The target is a GGDEF domain-containing protein from an unclassified Colwellia; domains of this family typically make the bacterial signaling molecule cyclic di-GMP. The chain used here may be only one domain of the full protein.

Target sequence: MNKTNNEISELKSKLSKAKQDAISDSLTGFLNRRGYEQKLTDIDIRETHSSLMIDIDHFKRINDNFGHLIGDKVIQKVALSIKNHISDIDIAVRYGGEEFMVIIVNKPINEAKNIAEQIRLTINNLKLKQKNSDNFLPQISVSIGIAETKHDKHWQDLIQRADKALYEAQLSGRNLTKTTV

The binder is a minibinder of 66 residues, and it entered the work as follows.

Starting design: MREETARKLRELGEEHGVEEAELLEQALREGYSPEDVIKYLEKLPDIPESFRRKARYALEDEAARQ

The site on the target centers on one helix, which offers Gln160, Asp163, Lys164, Leu166, Tyr167, Gln170 and Leu171. Around it lie Lys60 and Arg61 from another helix, Glu99 from a strand, and Arg33, His58, Tyr95 and Arg174 from loops. It is a mixed surface: acidic and basic groups stand close together, with a greasy, partly aromatic patch among them.

Every structure and every binding effect described here was computed, and none was measured in an experiment.

In the starting design, two binder helices did the work. On the first, Lys8 packed against target Leu171 and Glu15 hydrogen-bonded to target His58. On the fourth, Arg53 formed salt bridges with target Glu99 and Asp163, Lys54 paired with target Asp55 and also met Tyr167 and Gln170, Tyr57 lay over Asp163, Lys164 and Tyr167, and Asp61 paired with Lys164. This design was the first reference.

The first mutant carried Glu15Asp/Tyr57Trp/Ala58Pro, and it was predicted to be very harmful, so the reference stayed. Before the change, Glu15 held His58, Tyr57 hydrogen-bonded to Asp163 while covering Lys164 and Tyr167, and Ala58 only grazed Tyr167. Afterwards the mutant could not be placed on the target with any certainty, so no new contacts can be described. Proline tends to disturb the middle of a helix, which may have contributed, but the three replacements cannot be separated here.

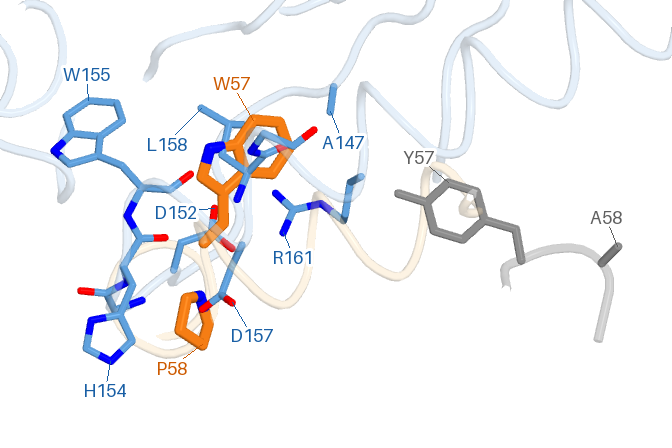
Tyr57Trp and Ala58Pro laid onto the earlier design's pose, near target Trp155, Leu158 and Ile159, with old side chains gray, new ones orange and target residues blue. Dashes in these pictures mark polar contacts in a single prediction; only those that persist from model to model count as bonds in the text.

Asp61Ala, on the fourth helix, was predicted to be harmless: binding came out about the same, and the reference was kept. Asp61 had paired with target Lys164 but also sat near the like-charged Glu168. Alanine made no lasting contact with the target, while binder Leu12 now packed on Tyr167 and Lys54 reached Glu99. Losing an attraction and a repulsion together may explain the even result.

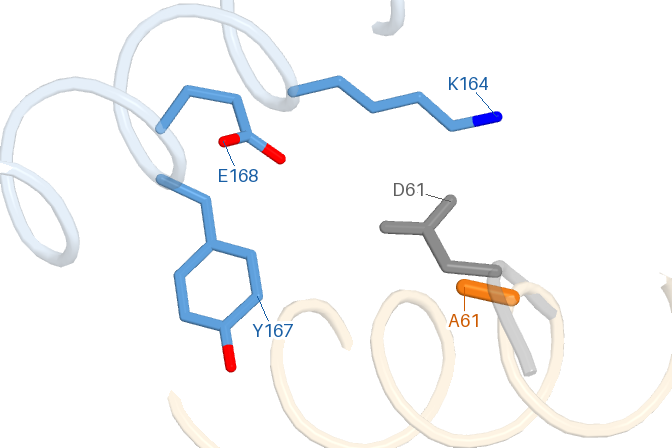
Asp61Ala beside target Lys164, Tyr167 and Glu168.

With Glu15Lys, on the first helix, binding was predicted to diminish greatly, and the reference did not change. Glutamate had hydrogen-bonded to target His58; the lysine mutant had no trustworthy placement from which to read a substitute. The likely problem is charge, since this part of the target already carries the basic residues Arg61 and Arg174.

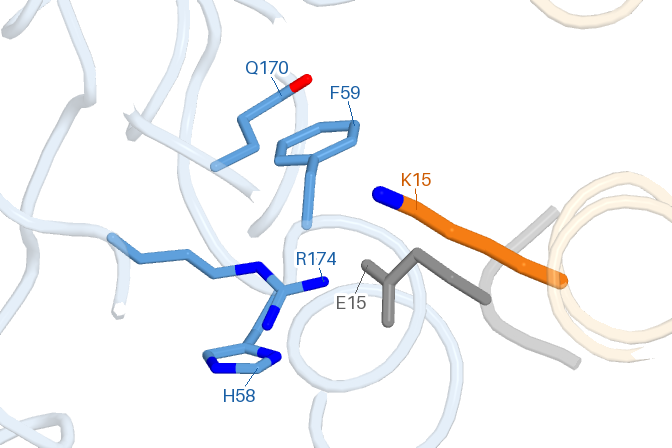
Glu15Lys near target His58, Phe59, Gln170 and Arg174.

Arg53Asp reversed a charge on the fourth helix and was strongly disfavored by the calculation, leaving the reference in place. Arg53 had bridged target Glu99 and Asp163 and packed against the latter. An aspartate would face those two acids with a charge of the same sign, a plausible reason why the modelled complex lost its definition.

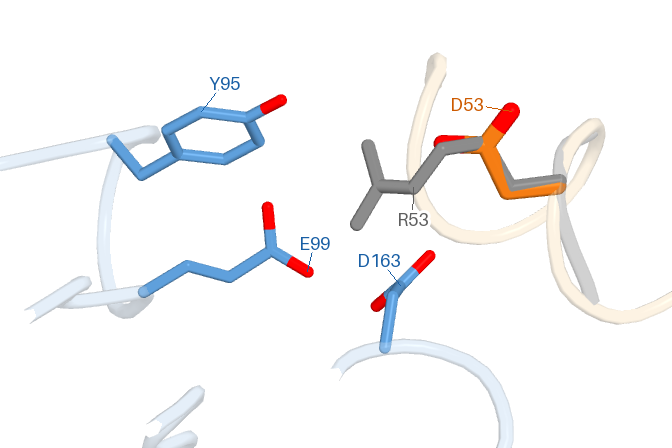
Arg53Asp laid onto the earlier design's pose, with target Tyr95, Glu99 and Asp163.

The next mutant, Tyr57Arg, was also predicted to be very harmful, and it was not carried forward. Tyr57 had combined a hydrogen bond to target Asp163 with packing across Asp163, Lys164 and Tyr167. No dependable contacts could be assigned to the arginine. It lacks an aromatic ring and would bring a positive charge toward Lys164, either of which could have hurt.

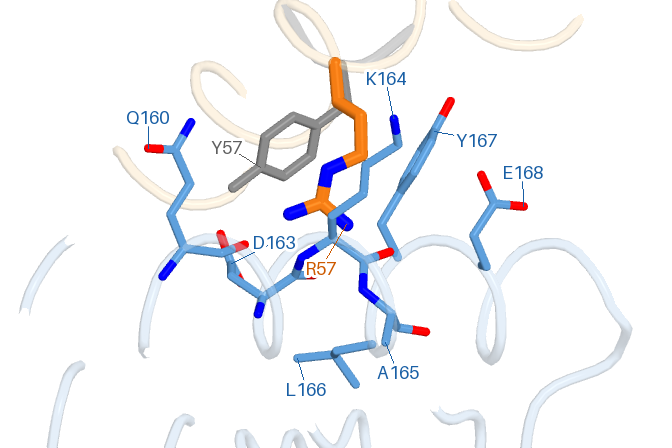
Tyr57Arg laid onto the earlier design's pose, with target Asp163, Lys164 and Tyr167 among the residues drawn.

Lys54His was predicted to be helpful, by a clear but not dramatic margin, and this mutant became the new reference. The lysine had paired with target Asp55, packed on Tyr167 and hydrogen-bonded to Gln170. Histidine gave up the Asp55 salt bridge but hydrogen-bonded to both Asp163 and Gln170 and packed on Leu166 as well as Tyr167. A ring that is both flat and polar probably suits a spot where greasy and polar target groups adjoin.

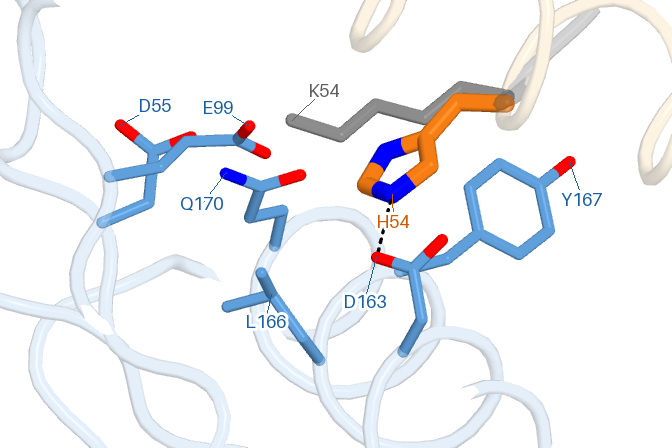
Lys54His among target Asp55, Asp163, Leu166, Tyr167 and Gln170.

At the start of the fourth helix, Glu49Asp left predicted binding about level, so the reference stood. Glu49 had no lasting contact with the target, whereas Asp49 formed a salt bridge with target Arg33. The charge was the same and the side chain shorter. One added bridge evidently counted for little in the calculation, perhaps because it lies at the edge of the interface.

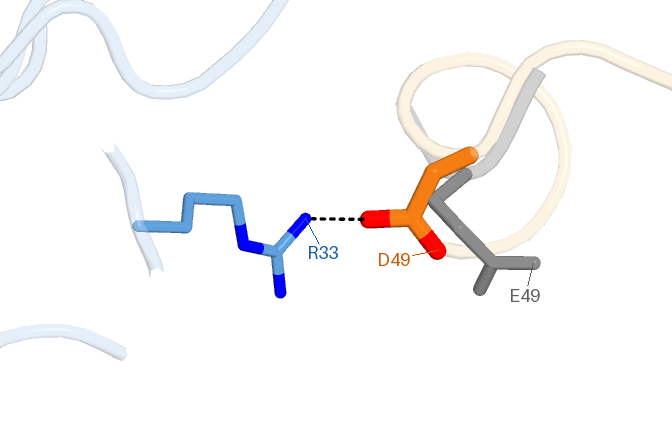
Glu49Asp facing target Arg33.

Arg53Leu removed the charge at position 53 instead of reversing it, and binding was again predicted to diminish greatly; the reference was unchanged. The arginine had held target Glu99 and Asp163 despite lying near the like-charged Arg33. Leucine cannot pair with either acid, and the mutant's position on the target was left unresolved. Loss of that pairing is the simplest inference.

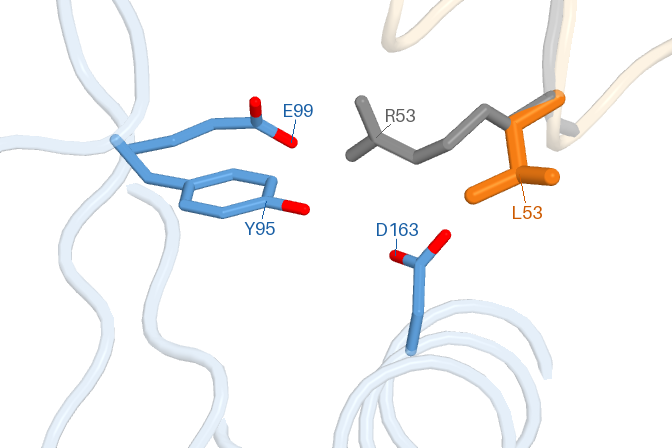
Arg53Leu laid onto the earlier design's pose, with target Tyr95, Glu99 and Asp163.

Tyr57Trp, now tested alone, was heavily disfavored by the calculation and was set aside. Tyrosine's hydrogen bond to target Asp163 and its packing on Lys164 and Tyr167 had no reliable counterpart in the mutant. Tryptophan keeps an aromatic surface but is larger and lacks the hydroxyl, so size or lost polarity may be to blame. The result also shows that this replacement was enough to cause a large predicted loss without its two companions from the first mutant.

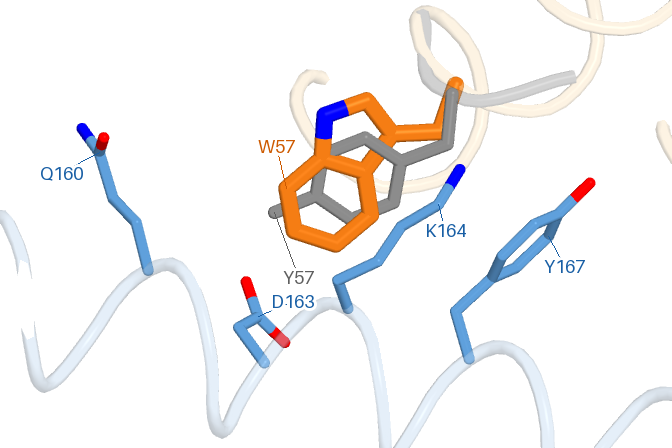
Tyr57Trp with target Gln160, Asp163, Lys164 and Tyr167.

Lys8Ile, on the first helix, was predicted to boost binding by a large margin, and it became the new reference. Both side chains packed on target Leu171, so the partner did not change, only the character of the contact. An uncharged, greasy side chain is a more natural neighbor for leucine than lysine is. Binder Glu15 also gained a salt bridge with target Arg61, which may have shared in the effect.

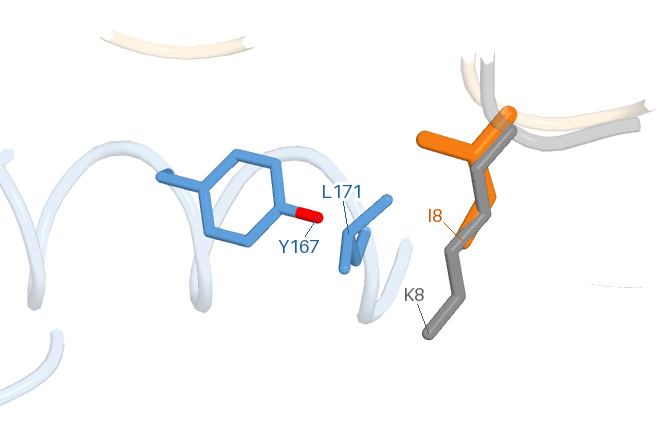
Lys8Ile against target Tyr167 and Leu171.

Glu14Tyr, one position before Glu15, was predicted to be very harmful, and the reference held. Glu14 had only brushed target Lys60, and Tyr14 did little more, lightly meeting Lys60 and Arg61. Binder Glu49 even gained a salt bridge with Arg33. These contacts do not account for so large a drop, though the loss of a negative charge beside two basic residues may have played a part.

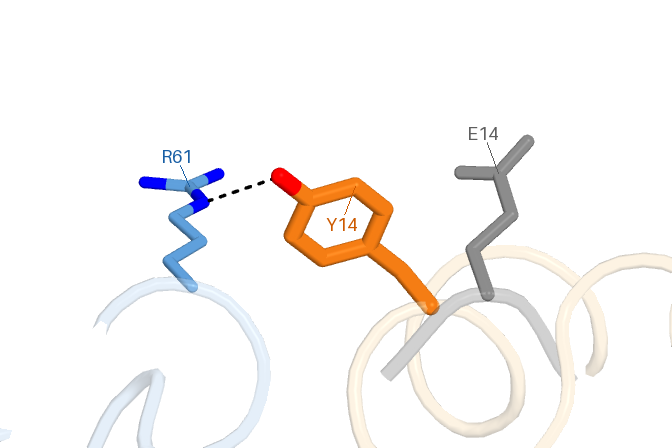
Glu14Tyr near target Arg61.

Ile8Tyr returned to the position facing Leu171, and the mutant was strongly disfavored by the calculation; isoleucine stayed in the reference. Tyrosine packed on both target Tyr167 and Leu171, where isoleucine had touched only the leucine. Elsewhere Glu15 hydrogen-bonded to the backbone of target Phe59, Ala58 packed on Tyr167, and Asp61 hydrogen-bonded to Tyr167, but the bridge from Glu15 to Arg61 was lost. More contacts did not mean better predicted binding. The bulkier ring may have shifted the helix away from a better arrangement.

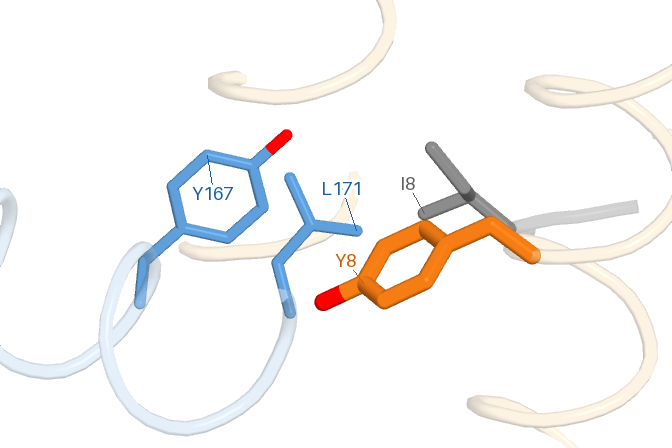
Ile8Tyr against target Tyr167 and Leu171.

The mutant His16Phe/Ala58Gln/Asp61Ala was predicted to diminish binding greatly, and nothing from it was kept. His16 had lightly touched target Lys60 and Glu98, Ala58 had grazed Tyr167, and Asp61 had paired with Lys164. None of the new side chains could be located securely. Asp61Ala had been harmless by itself in an earlier reference, which draws suspicion toward the other two replacements or the combination, without settling which.

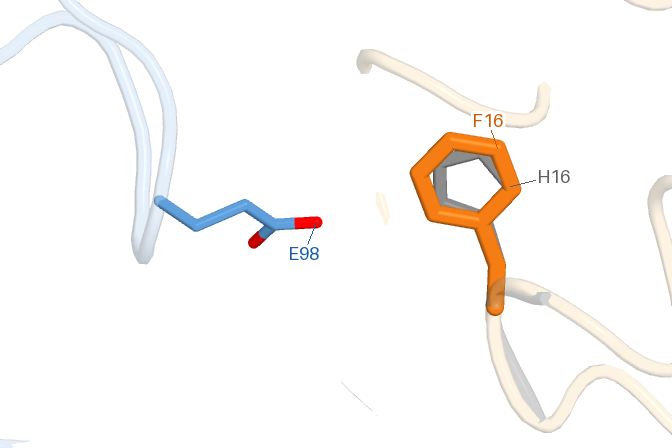
His16Phe laid onto the earlier design's pose, near target Glu98.

Ile8Val/Glu14Ala/His54Pro was likewise predicted to be very harmful, and the reference remained. Val8 still packed on target Leu171, and Ala14 touched Lys60 as faintly as glutamate had. Position 54 changed most: proline kept the packing on Tyr167 but lost Leu166 and the hydrogen bonds to Asp163 and Gln170. Glu15 swapped its bridge to Arg61 for one to Arg174 and hydrogen-bonded to the backbone of His58. Proline's lack of a polar side chain is a reasonable suspect, though the mutant does not isolate it.

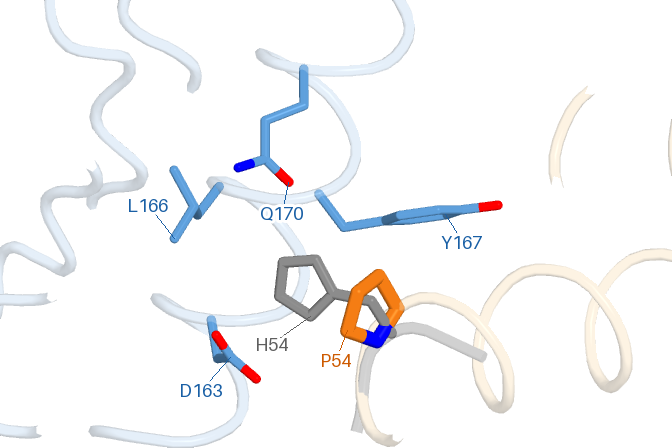
His54Pro with target Asp163, Leu166, Tyr167 and Gln170.

Glu15Gln/His54Tyr/Asp61Met fared no better: a large loss was predicted, and the reference was retained. Glu15 had hydrogen-bonded to and packed on target His58 while pairing with Arg61; His54 had joined Asp163, Gln170, Leu166 and Tyr167; Asp61 had paired with Lys164. No replacement contacts could be read with confidence. Two negative charges facing basic target residues disappeared together, which may have weakened the match, but the share of each replacement is unknown.

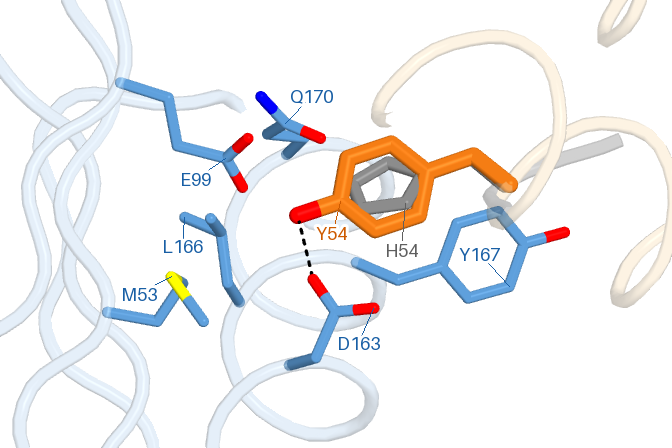
His54Tyr among target Met53, Glu99, Asp163, Leu166, Tyr167 and Gln170.

Ile8Glu/Gly17Arg/Arg53Val was very strongly disfavored by the calculation and was dropped. Ile8 had packed on target Leu171, Gly17 had just touched Lys60, and Arg53 had bridged Glu99 and Asp163 while packing on Tyr95. The mutant's pose was too uncertain to show what took their place. Valine, like the leucine tried before it, cannot pair with the two acids, but a charge facing Leu171 and another near Lys60 could also have done harm.

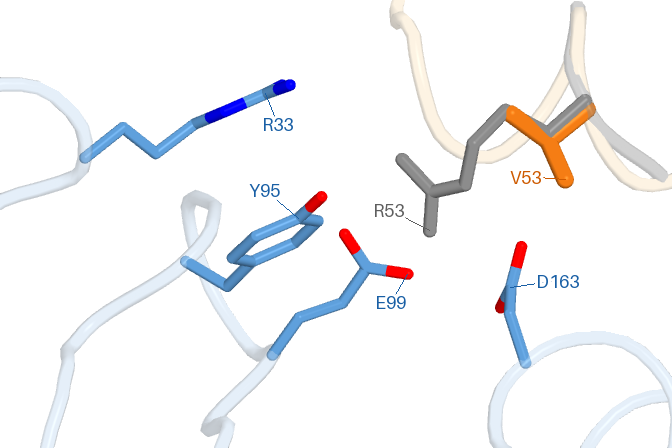
Arg53Val laid onto the earlier design's pose, with target Arg33, Tyr95, Glu99 and Asp163.

Arg53Glu, made alone, was predicted to be very harmful, and the reference kept its arginine. That arginine had bridged target Glu99 and Asp163 and packed on Tyr95 and Asp163, with Arg33 nearby. Glutamate could in principle attract Arg33, but it would repel the two acids, and no settled arrangement emerged. Repulsion is again the likeliest reading.

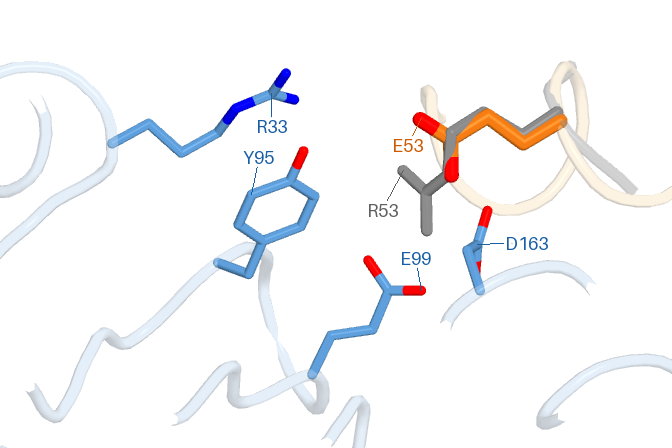
Arg53Glu laid onto the earlier design's pose, with target Arg33, Tyr95, Glu99 and Asp163.

Met1Ser/His16Ser/Glu49Asp was predicted to be helpful, a plain gain rather than a large one, and the mutant became the reference. Position 1 had no lasting contact before or after. Ser16 still brushed target Lys60 but no longer reached Glu98. Asp49 formed a salt bridge with Arg33, and binder Glu11, itself unchanged, gained one with Arg174. The added charge pairs may have helped, yet Glu49Asp alone had been neutral in an earlier reference, so the gain cannot be assigned to any one replacement.

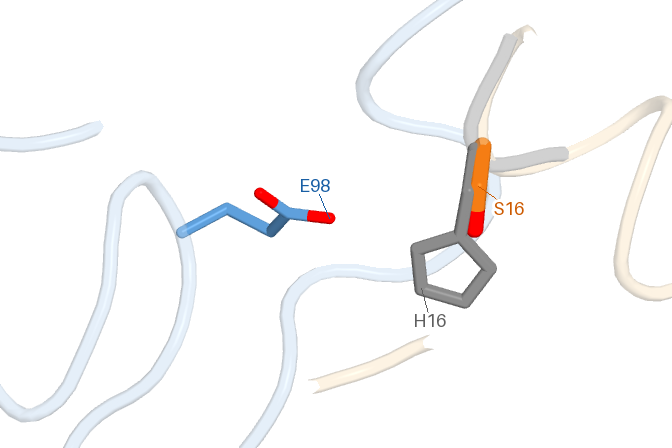
His16Ser near target Glu98.

That mutant was the overall best, and by a wide margin it was predicted to bind better than the starting design. It differs from the start by Met1Ser, Lys8Ile, His16Ser, Glu49Asp and Lys54His.

Final design: SREETARILRELGEESGVEEAELLEQALREGYSPEDVIKYLEKLPDIPDSFRRHARYALEDEAARQ

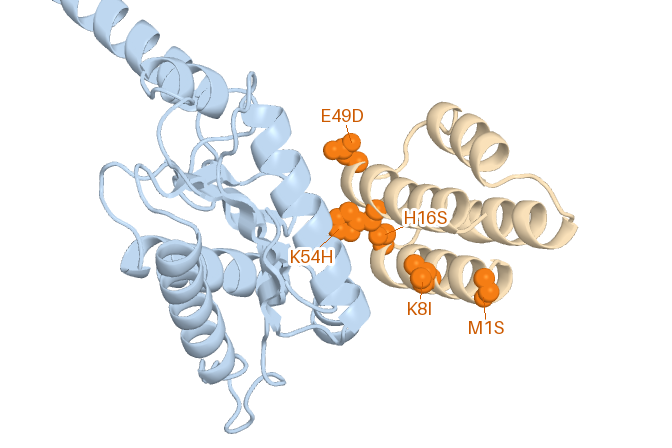
The whole final complex, with the target in pale blue, the binder in pale orange, and the side chains that differ from the start as orange spheres.

Taken together, the predictions favor a binder that matches this target's charges closely and saves its greasy contact for Leu171. Position 53 gave the most consistent signal. It calls for a positive side chain between target Glu99 and Asp163: aspartate, glutamate and leucine each failed alone, and valine failed in company. Position 57 wants tyrosine, which meets Asp163, Lys164 and Tyr167; neither tryptophan nor arginine was an adequate stand-in.

Position 8 favors a compact, greasy side chain against Leu171. Isoleucine was far better than lysine, and tyrosine was far worse than isoleucine despite touching more. Valine and glutamate appeared only in losing combinations, so their own effects remain open. At position 54, histidine improved on lysine by serving both the polar and the greasy neighbors; proline and tyrosine also failed only in company.

Position 15 should keep its negative charge near His58 and Arg61. Lysine there was very harmful alone, while aspartate and glutamine were never tested by themselves. Glu14 is best left alone too, although its contacts explain little. Acidic residues at 11 and 49 can reach Arg174 and Arg33, but the benefit of those bridges is unproven. Asp61 pairs with Lys164 yet proved dispensable when changed alone, and Ala58, whose backbone hydrogen-bonds to Tyr167 in the final design, was replaced only in losing combinations.

What the predictions advise against is acidic side chains facing Glu99 and Asp163, basic ones facing the Arg61 and Arg174 side, and added bulk at positions 8 and 57, even when it seems to offer more contact.